# Reshaping a minibinder against the UPF0250 protein CMK43_07950

How does a small helical protein complement a surface that is both oily and charged? This site on the UPF0250 protein CMK43_07950, from Cellvibrionales, mixes hydrophobic and aromatic side chains with lysines and arginines across strands, helices and loops. Covering nonpolar surface is generally favorable, but polar groups that lose their water need new partners.

The target, which may be one domain of the full protein: MRETPPLLEFPCSYPIKILGEKNPDLREQIVSVIKKHSSTFDDQLTKIRQSRKGRWQSITIVLHATGEHQIKAIYDDLSHNPLVRMVL

The starting binder, 75 residues long: MSEQIERLLELIARGDVESPEFDALVDSIEGRSAPETNALAKEALERSPELRQAFRERYGRYAERAIRYYEEVLR

The predicted pose of the binder on its target:
């Protein structure tokens, strides 16, 4: 990528999409990670969609992001969760 | 493998997560860890300007940060 990426201005609404296994504990584990890094997380905006056969779920949360370090820490924590397959 | 990840990302970018094709593609990465899958996604985004554009249309400037995050995680 040679183009200058656009700069994020903080604070901002930052959607994070997690693709993981269907498991009743996954949402709670994701929420726990977000709350560890954010005091203002509003879980009411969380969206969950199931795959057609219900083996996988797509969970989208909306972070009130305050900086790049915060976002990186969240991605790192989520990526170590064994139920998580991809974090976008 | 890289073709499968590229297609999966295209479906995610369009929001098409309830189709038989999506199920098959996600099943194809079963058993892989999130760091392994994220590395493949980073490679796909680096190779495909069309895929990056699709993500920009859905996620705006956040797509560039996702690419940067993968670079930092994988260094």
């Amino acid at each position: 990528m040679r183009e200058t990426p656009p700069l994020l201005e903080f604070p901002c609404s930052y959607p994070i999409k997690i693709l993981g296994e269907k498991n009743p504990d996954l949402r709670e584990q994701i929420v726990s990670v977000i709350k560890k890094h954010s005091s203002t997380f509003d879980d009411q905006l969380t969206k969950i969609r199931q795959s057609r056969k219900g083996r996988w779920q797509s969970i989208t949360i909306v972070l009130h992001a305050t900086g790049e370090h915060q976002i990186k820490a969240i991605y790192d924590d989520l990526s170590h969760n064994p139920l998580v397959r991809m974090v976008l | 493998m890289s073709e499968q990840i590229e297609r999966l990302l295209e479906l995610i970018a369009r929001g098409d997560v309830e189709s038989p094709e999506f199920d098959a593609l996600v099943d194809s990465i079963e058993g892989r860890s999130a760091p392994e899958t994220n590395a493949l996604a980073k490679e796909a985004l680096e190779r495909s300007p069309e895929l990056r554009q699709a993500f920009r249309e859905r996620y705006g400037r956040y797509a560039e940060r996702a690419i940067r995050y993968y670079e930092e995680v994988l260094r």

Every structure here is predicted, and every binding outcome is inferred from those predictions rather than measured. Each round begins from the best design so far, and substituted positions always belong to the binder.

## Round 1: L to Y at position 8

Tyrosine at this helix 1 position makes the design less likely to bind, by the model. Binder L8 only grazes target L19 and M86, and with Y8 the binder cannot be placed reliably. The larger ring may fit poorly, though there are no new contacts to confirm this. The starting design stays.

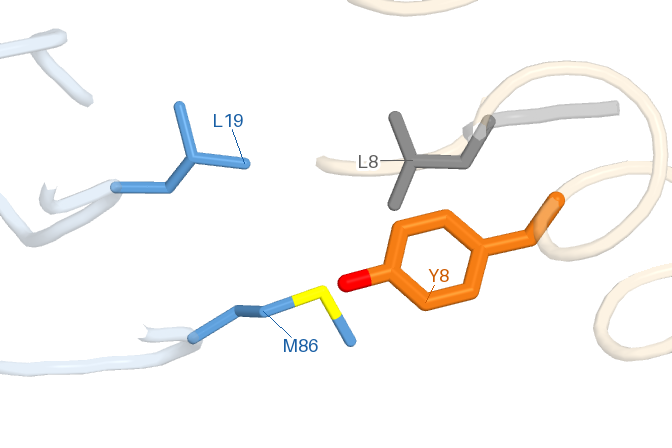
L to Y at position 8, with the old side chain in gray, the new one in orange, and target L19 and M86 in blue. Throughout, dashed lines are the polar contacts of just the one model drawn; a bond that most other predictions lack is treated as absent in the text.

## Round 2: F to W at position 22, N to V at position 38, R to F at position 52

This trio is a predicted loss and is discarded. Beforehand, binder F22 in helix 2 rests against target L19 and S51, while binder N38 in helix 3 hydrogen-bonds to target S79 and the V87 backbone. The binder's own R52, in helix 4, has no consistent partner. The variant yields no trustworthy complex. Valine cannot make asparagine's side-chain hydrogen bonds, a plausible cause, but any of the substitutions could be responsible.

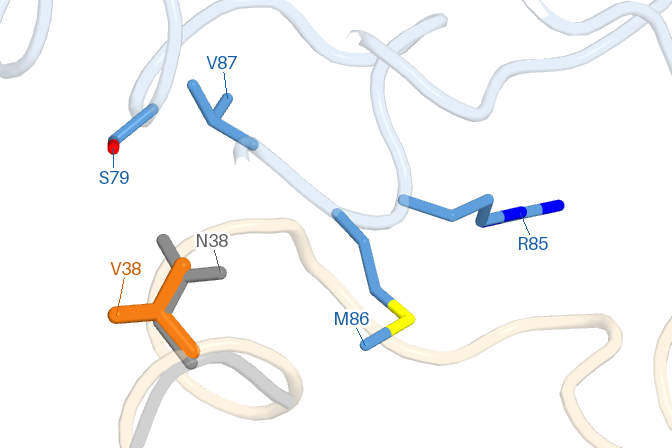
N to V at position 38, beside target S79, R85, M86 and V87.

## Round 3: E to D at position 18, Y to W at position 62

These loop substitutions leave predicted affinity about unchanged. Binder E18 forms a salt bridge with target R49, whereas the shorter D18 pairs with target K17. Binder Y62 lies against target P15, but W62 only brushes target L8. The binder shifts, gaining contact with target W56 and losing helix 1 packing on target K17 and L88, so the effects may cancel. Neither substitution is kept.

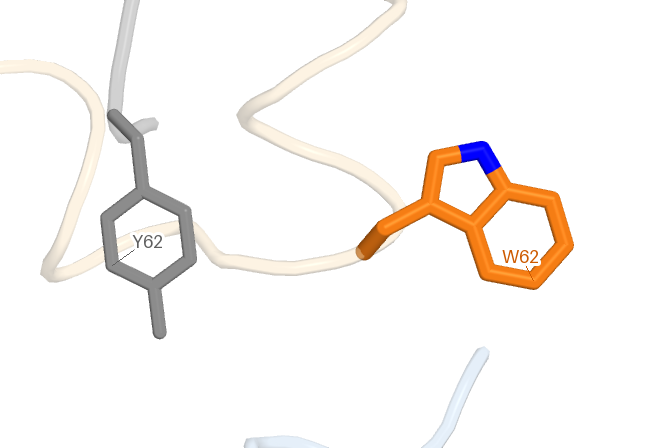
Y to W at position 62, with the old binder overlaid on the new pose.

## Round 4: L to M at position 8, D to Y at position 23, R to Y at position 65

The combination is predicted to be harmless, but brings no gain and is dropped. Binder D23 in helix 2 hydrogen-bonds to target S51 and the R52 and K53 backbone, and pairs with the charge of target R52. In a shifted pose, Y23 instead leans on target R49 and W56, perhaps compensating through aromatic packing. In helix 5, binder Y65 retains contact with target L8 and adds E68. Binder M8 remains peripheral.

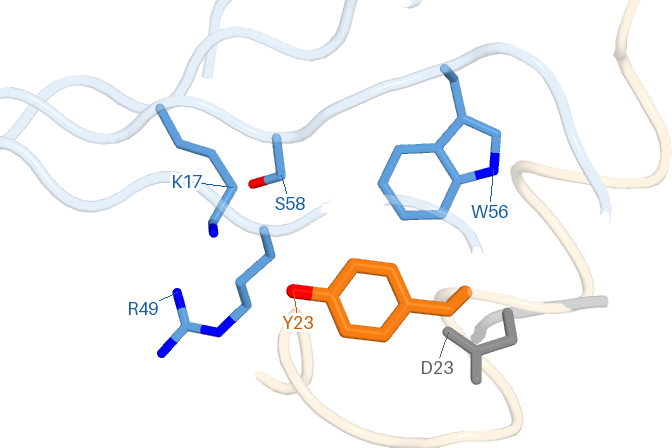
D to Y at position 23 near target K17, R49, W56 and S58, with the old binder overlaid on the new pose.

## Round 5: V to E at position 17, L to V at position 74

The pair is expected to enhance affinity. Binder V17, in a loop, simply sits against target R49. E17 makes a salt bridge with target K17 and uses its backbone to hydrogen-bond to target R49, as binder G15 stops doing so. Position 74, at the binder's tail, has no stable target contact before or after. An acid beside basic residues is the likelier explanation, although it is not tested alone. Both substitutions carry forward.

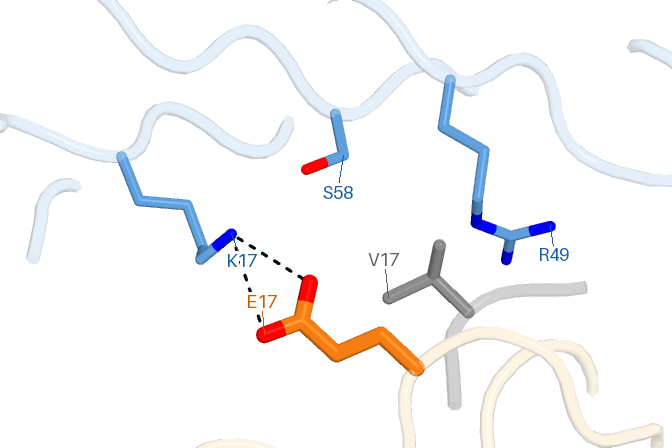
V to E at position 17, with target K17, R49 and S58.

## Round 6: A to H at position 66

Histidine here in helix 5 makes no clear difference to predicted binding. Binder A66 touches target Y75, while H66 hydrogen-bonds to it and reaches target L88. The cost of stripping water from a polar ring may offset these contacts. The best design so far keeps alanine.

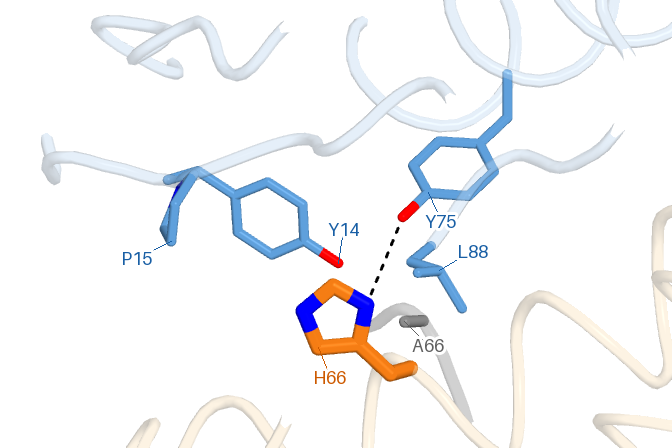
A to H at position 66, among target Y14, P15, Y75 and L88.

## Round 7: A to Q at position 34, V to W at position 73

With these larger side chains, the design is about as likely to bind, by the model. In helix 3, binder Q34 preserves alanine's packing against target S79, V84 and R85, and hydrogen-bonds to the backbone of S79 as well as V84. In helix 5, binder W73 extends from target K72 to I71. Contacts elsewhere come and go, possibly balancing these additions. The pair is not adopted.

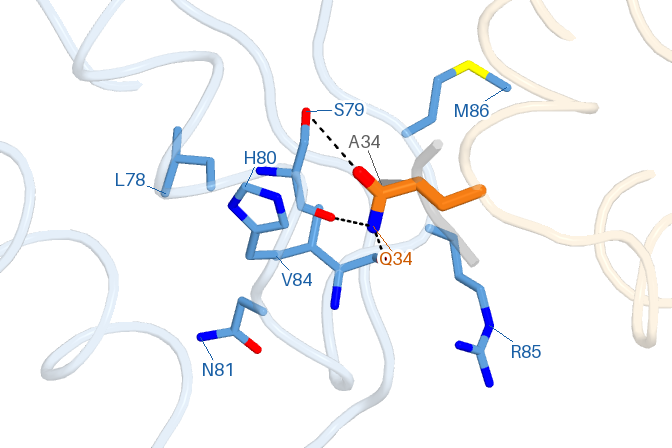
A to Q at position 34, with nearby target residues including S79, V84 and R85.

## Round 8: E to R at position 72

This charge reversal in helix 5 is a predicted gain and joins the best design so far. Binder E72 has no persistent target contact, and R72 only just reaches target E68. Replacing a negative charge near that acid plausibly turns repulsion into attraction. The pose also shifts, restoring contacts from binder G15, P20 and F22 to target R49, R52 and L19, respectively, so the benefit need not be local.

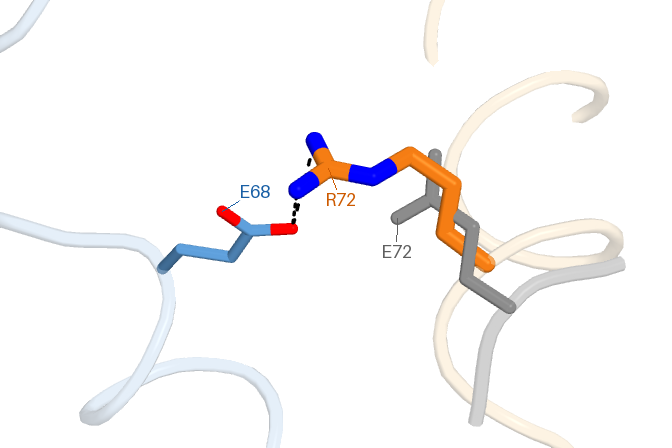
E to R at position 72 near target E68, with the old binder overlaid on the new pose.

## Round 9: I to L at position 12, D to E at position 27, Y to L at position 69

Together these are predicted to be helpful, and all are kept. In helix 1, binder L12 stays against target K17 but gives up L88. In helix 2, binder E27 retains the salt bridge to target R55 without aspartate's hydrogen bond to target W56. Position 69 in helix 5 moves its packing from target Y75 to I71. Leucine may suit that aliphatic neighbor, but the contacts do not clearly explain the gain.

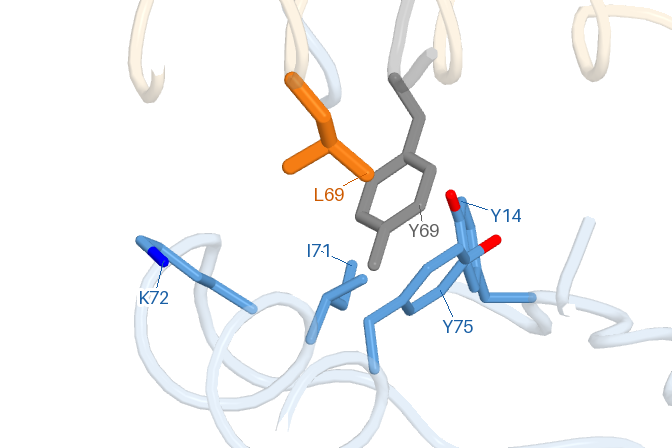
Y to L at position 69, facing target Y14, I71, K72 and Y75.

## Round 10: L to K at position 8, S to Q at position 33, L to E at position 69

The result is a large predicted loss, and the set is rejected. Previously binder L69 packs against target I71, binder L8 skims target L19 and M86, and binder loop residue S33 skims target R85. Afterward no dependable pose emerges. Putting charges in place of leucines near hydrophobic surface could disturb the interface or the binder's fold, though the individual effects cannot be separated.

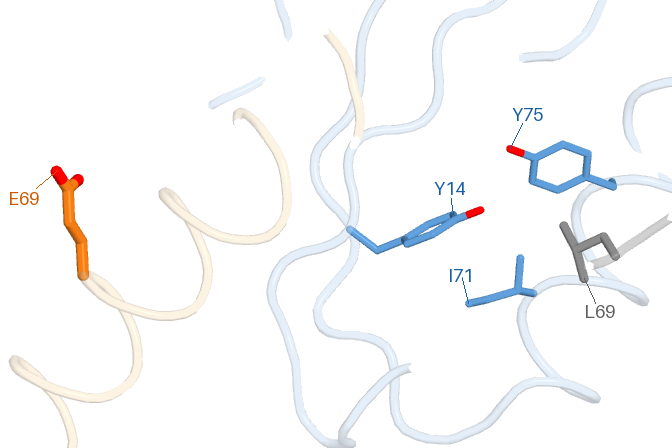
L to E at position 69 near target Y14, I71 and Y75, with the variant overlaid on the earlier design's pose.

## Round 11: E to F at position 27, N to L at position 38

These substitutions are expected to reduce affinity sharply. Binder F27 still touches target R55 but cannot form glutamate's salt bridge. Binder L38 lies against target M86 and V87 without asparagine's hydrogen bonds to S79 and the V87 backbone. As in round 2, a nonpolar residue at position 38 may leave polar target groups unsatisfied, although neither round isolates it. Both substitutions are discarded.

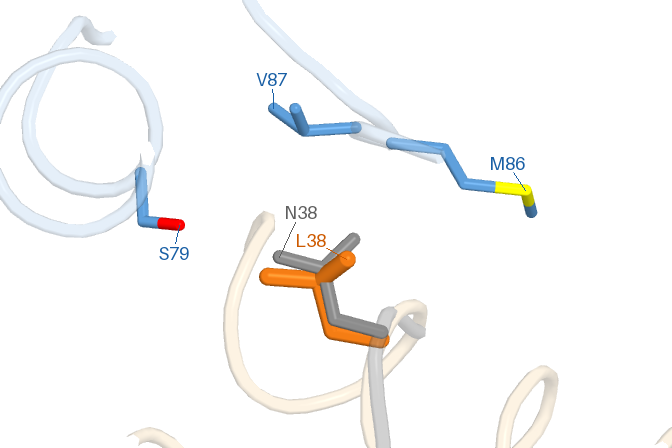
N to L at position 38, beside target S79, M86 and V87.

## Round 12: P to H at position 20, E to A at position 27, R to F at position 68

By the model, this variant is far less likely to bind. In helix 2, binder H20 exchanges proline's packing on target R52 for a hydrogen bond, and binder A27 loses touch with target R55. In helix 5, binder F68 contacts target P5 where arginine contacts L7. Helix 1 also loses packing against target K17 and L88. The disruption is too widespread to assign to one substitution, and none is kept.

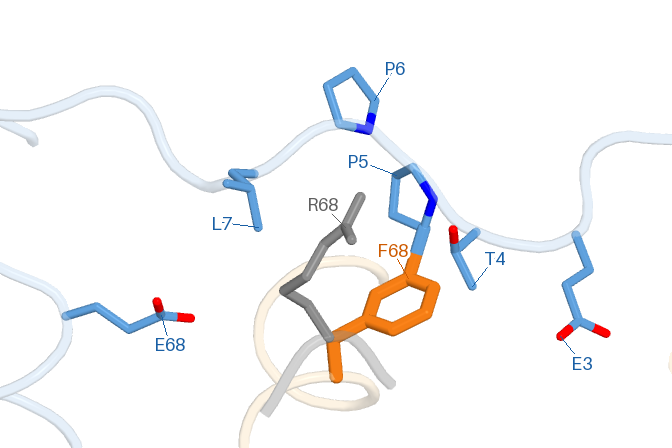
R to F at position 68, alongside target E3 through L7 and E68.

## Round 13: E to G at position 18, A to H at position 66, V to I at position 73

A predicted gain makes this the best design so far. Binder I73 keeps valine's contact with target K72 and adds Y75. Binder H66 rests on target Y14, whereas alanine in this background has no regular partner. Binder G18, like glutamate, stays at the fringe of target Q50 and R52. Fuller helix 5 packing may explain the result, though histidine alone is neutral in round 6. The salt bridge from binder E27 to target R55 disappears, suggesting it is dispensable.

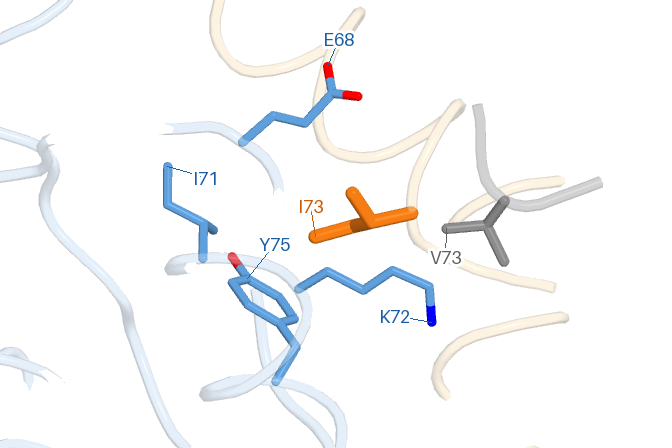
V to I at position 73 near target E68, I71, K72 and Y75, with the old binder overlaid on the new pose.

## Round 14: P to D at position 20

Aspartate is predicted to be harmful here, so proline stays. Binder P20 packs against target R52, while D20 forms a salt bridge with it. An exposed ion pair often earns little because water competes for both charges. Proline's packing or its rigidity early in helix 2 may matter more, which would also fit the histidine variant in round 12.

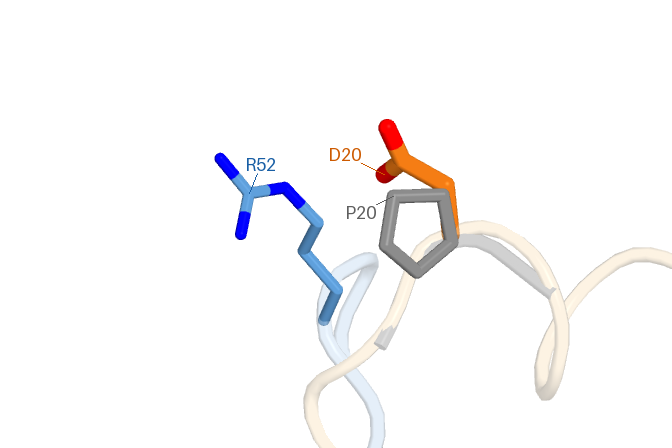
P to D at position 20, next to target R52.

## Round 15: T to V at position 37

This helix 3 substitution is neutral in the predictions and is not retained. Binder T37 hydrogen-bonds to the backbone of target R85, while the similarly sized V37 nestles against target M86. Hydrophobic contact appears to make up for the missing hydroxyl.

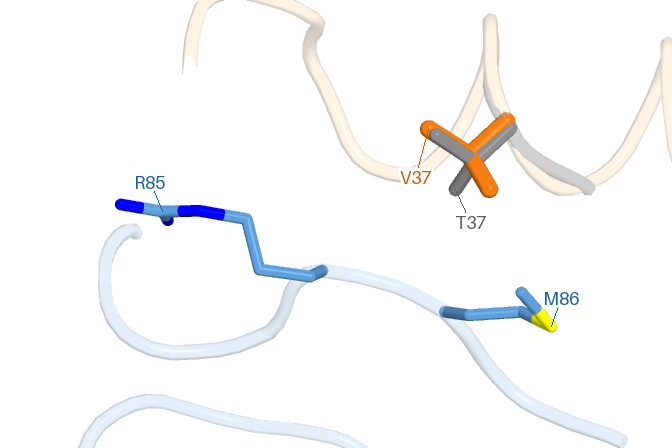
T to V at position 37, with target R85 and M86.

## Round 16: I to T at position 29, T to V at position 37, Y to E at position 62

Expected affinity holds roughly level, and the best design so far stands. In helix 2, binder T29 replaces isoleucine's packing on target R85 with hydrogen bonding. Binder V37 makes the opposite trade, again meeting target M86. Position 62 has no lasting target contact as either residue. This patch seems to accept polar or nonpolar partners.

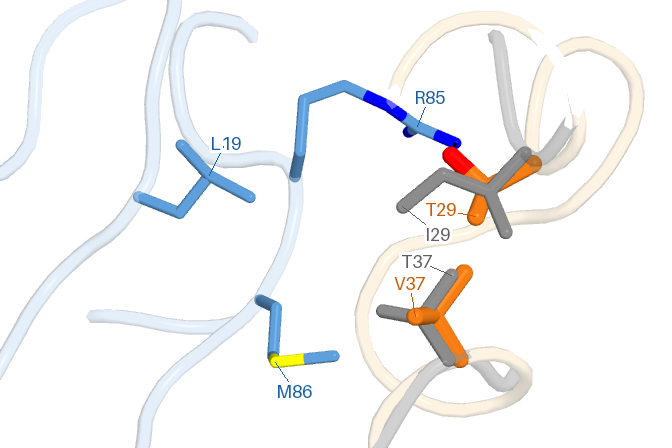
I to T at position 29 and T to V at position 37, near target L19, R85 and M86.

## Round 17: E to Q at position 30, R to K at position 65, Y to F at position 70

These conservative substitutions are expected to reduce affinity and are dropped. Binder loop residue E30 pairs with target R55, packs against W56 and hydrogen-bonds through its backbone to R85, whereas Q30 merely grazes target W56. Binder R65 spans target P6, L7 and L8, but K65 reaches only the last. In helix 5, binder F70 preserves packing on target Y75 and L88 but lacks tyrosine's hydrogen bond to the V87 backbone. Each loss could contribute.

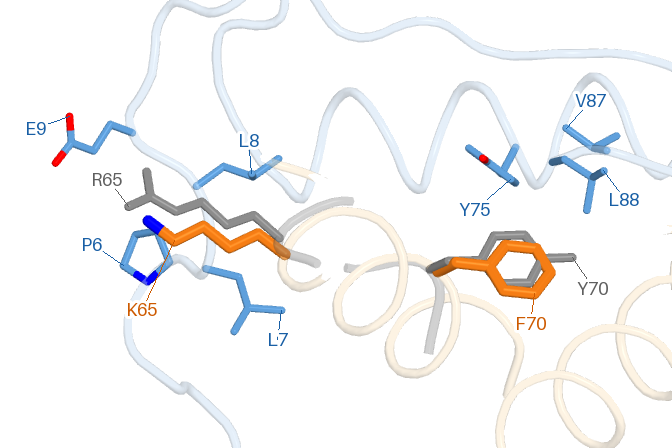
Y to F at position 70 and R to K at position 65, with target P6 through E9, Y75, V87 and L88.

## What this target wants from a binder

The overall best design comes from round 13: MSEQIERLLELLARGDEGSPEFDALVESIEGRSAPETNALAKEALERSPELRQAFRERYGRYAERHIRLYERIVR

It carries L12, E17, G18, E27, H66, L69, R72, I73 and V74. By the model, it is far more likely to bind than the starting design, and its interface is confidently predicted.

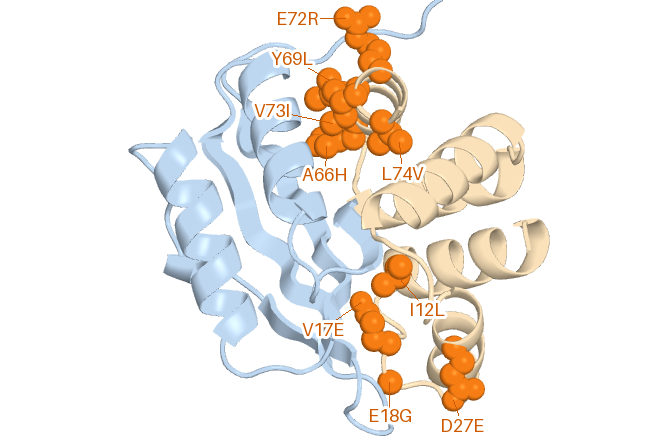
The final complex, with the target in pale blue, the binder in pale orange and side chains that differ from the start as orange spheres.

The predictions favor charge matched to the local surface: an acid at binder position 17 for target K17 and R49, and arginine at position 72, which forms a salt bridge with target E68 in the final complex. Only the arginine shows its benefit in isolation.

They also favor hydrophobic coverage. Binder L9 and L12 cover target L88, binder F22 meets target L19, and binder V26 meets target W56. Aliphatic residues at binder positions 69 and 73 lie along the target helix bearing I71, K72 and Y75, while binder H66 rests on target Y14.

The modelled preference is to keep proline at position 20 and, on evidence from combined substitutions, binder E30, N38, R65 and Y70. Both N38 and Y70 hydrogen-bond to the target's V87 backbone. The predictions disfavor tyrosine at position 8 and aspartate at position 20, and less directly, lysine at 8, glutamate at 69, and nonpolar residues at 27 or 38. They give little reason to add a salt bridge or bulk for its own sake, without weighing what the old side chain already provides.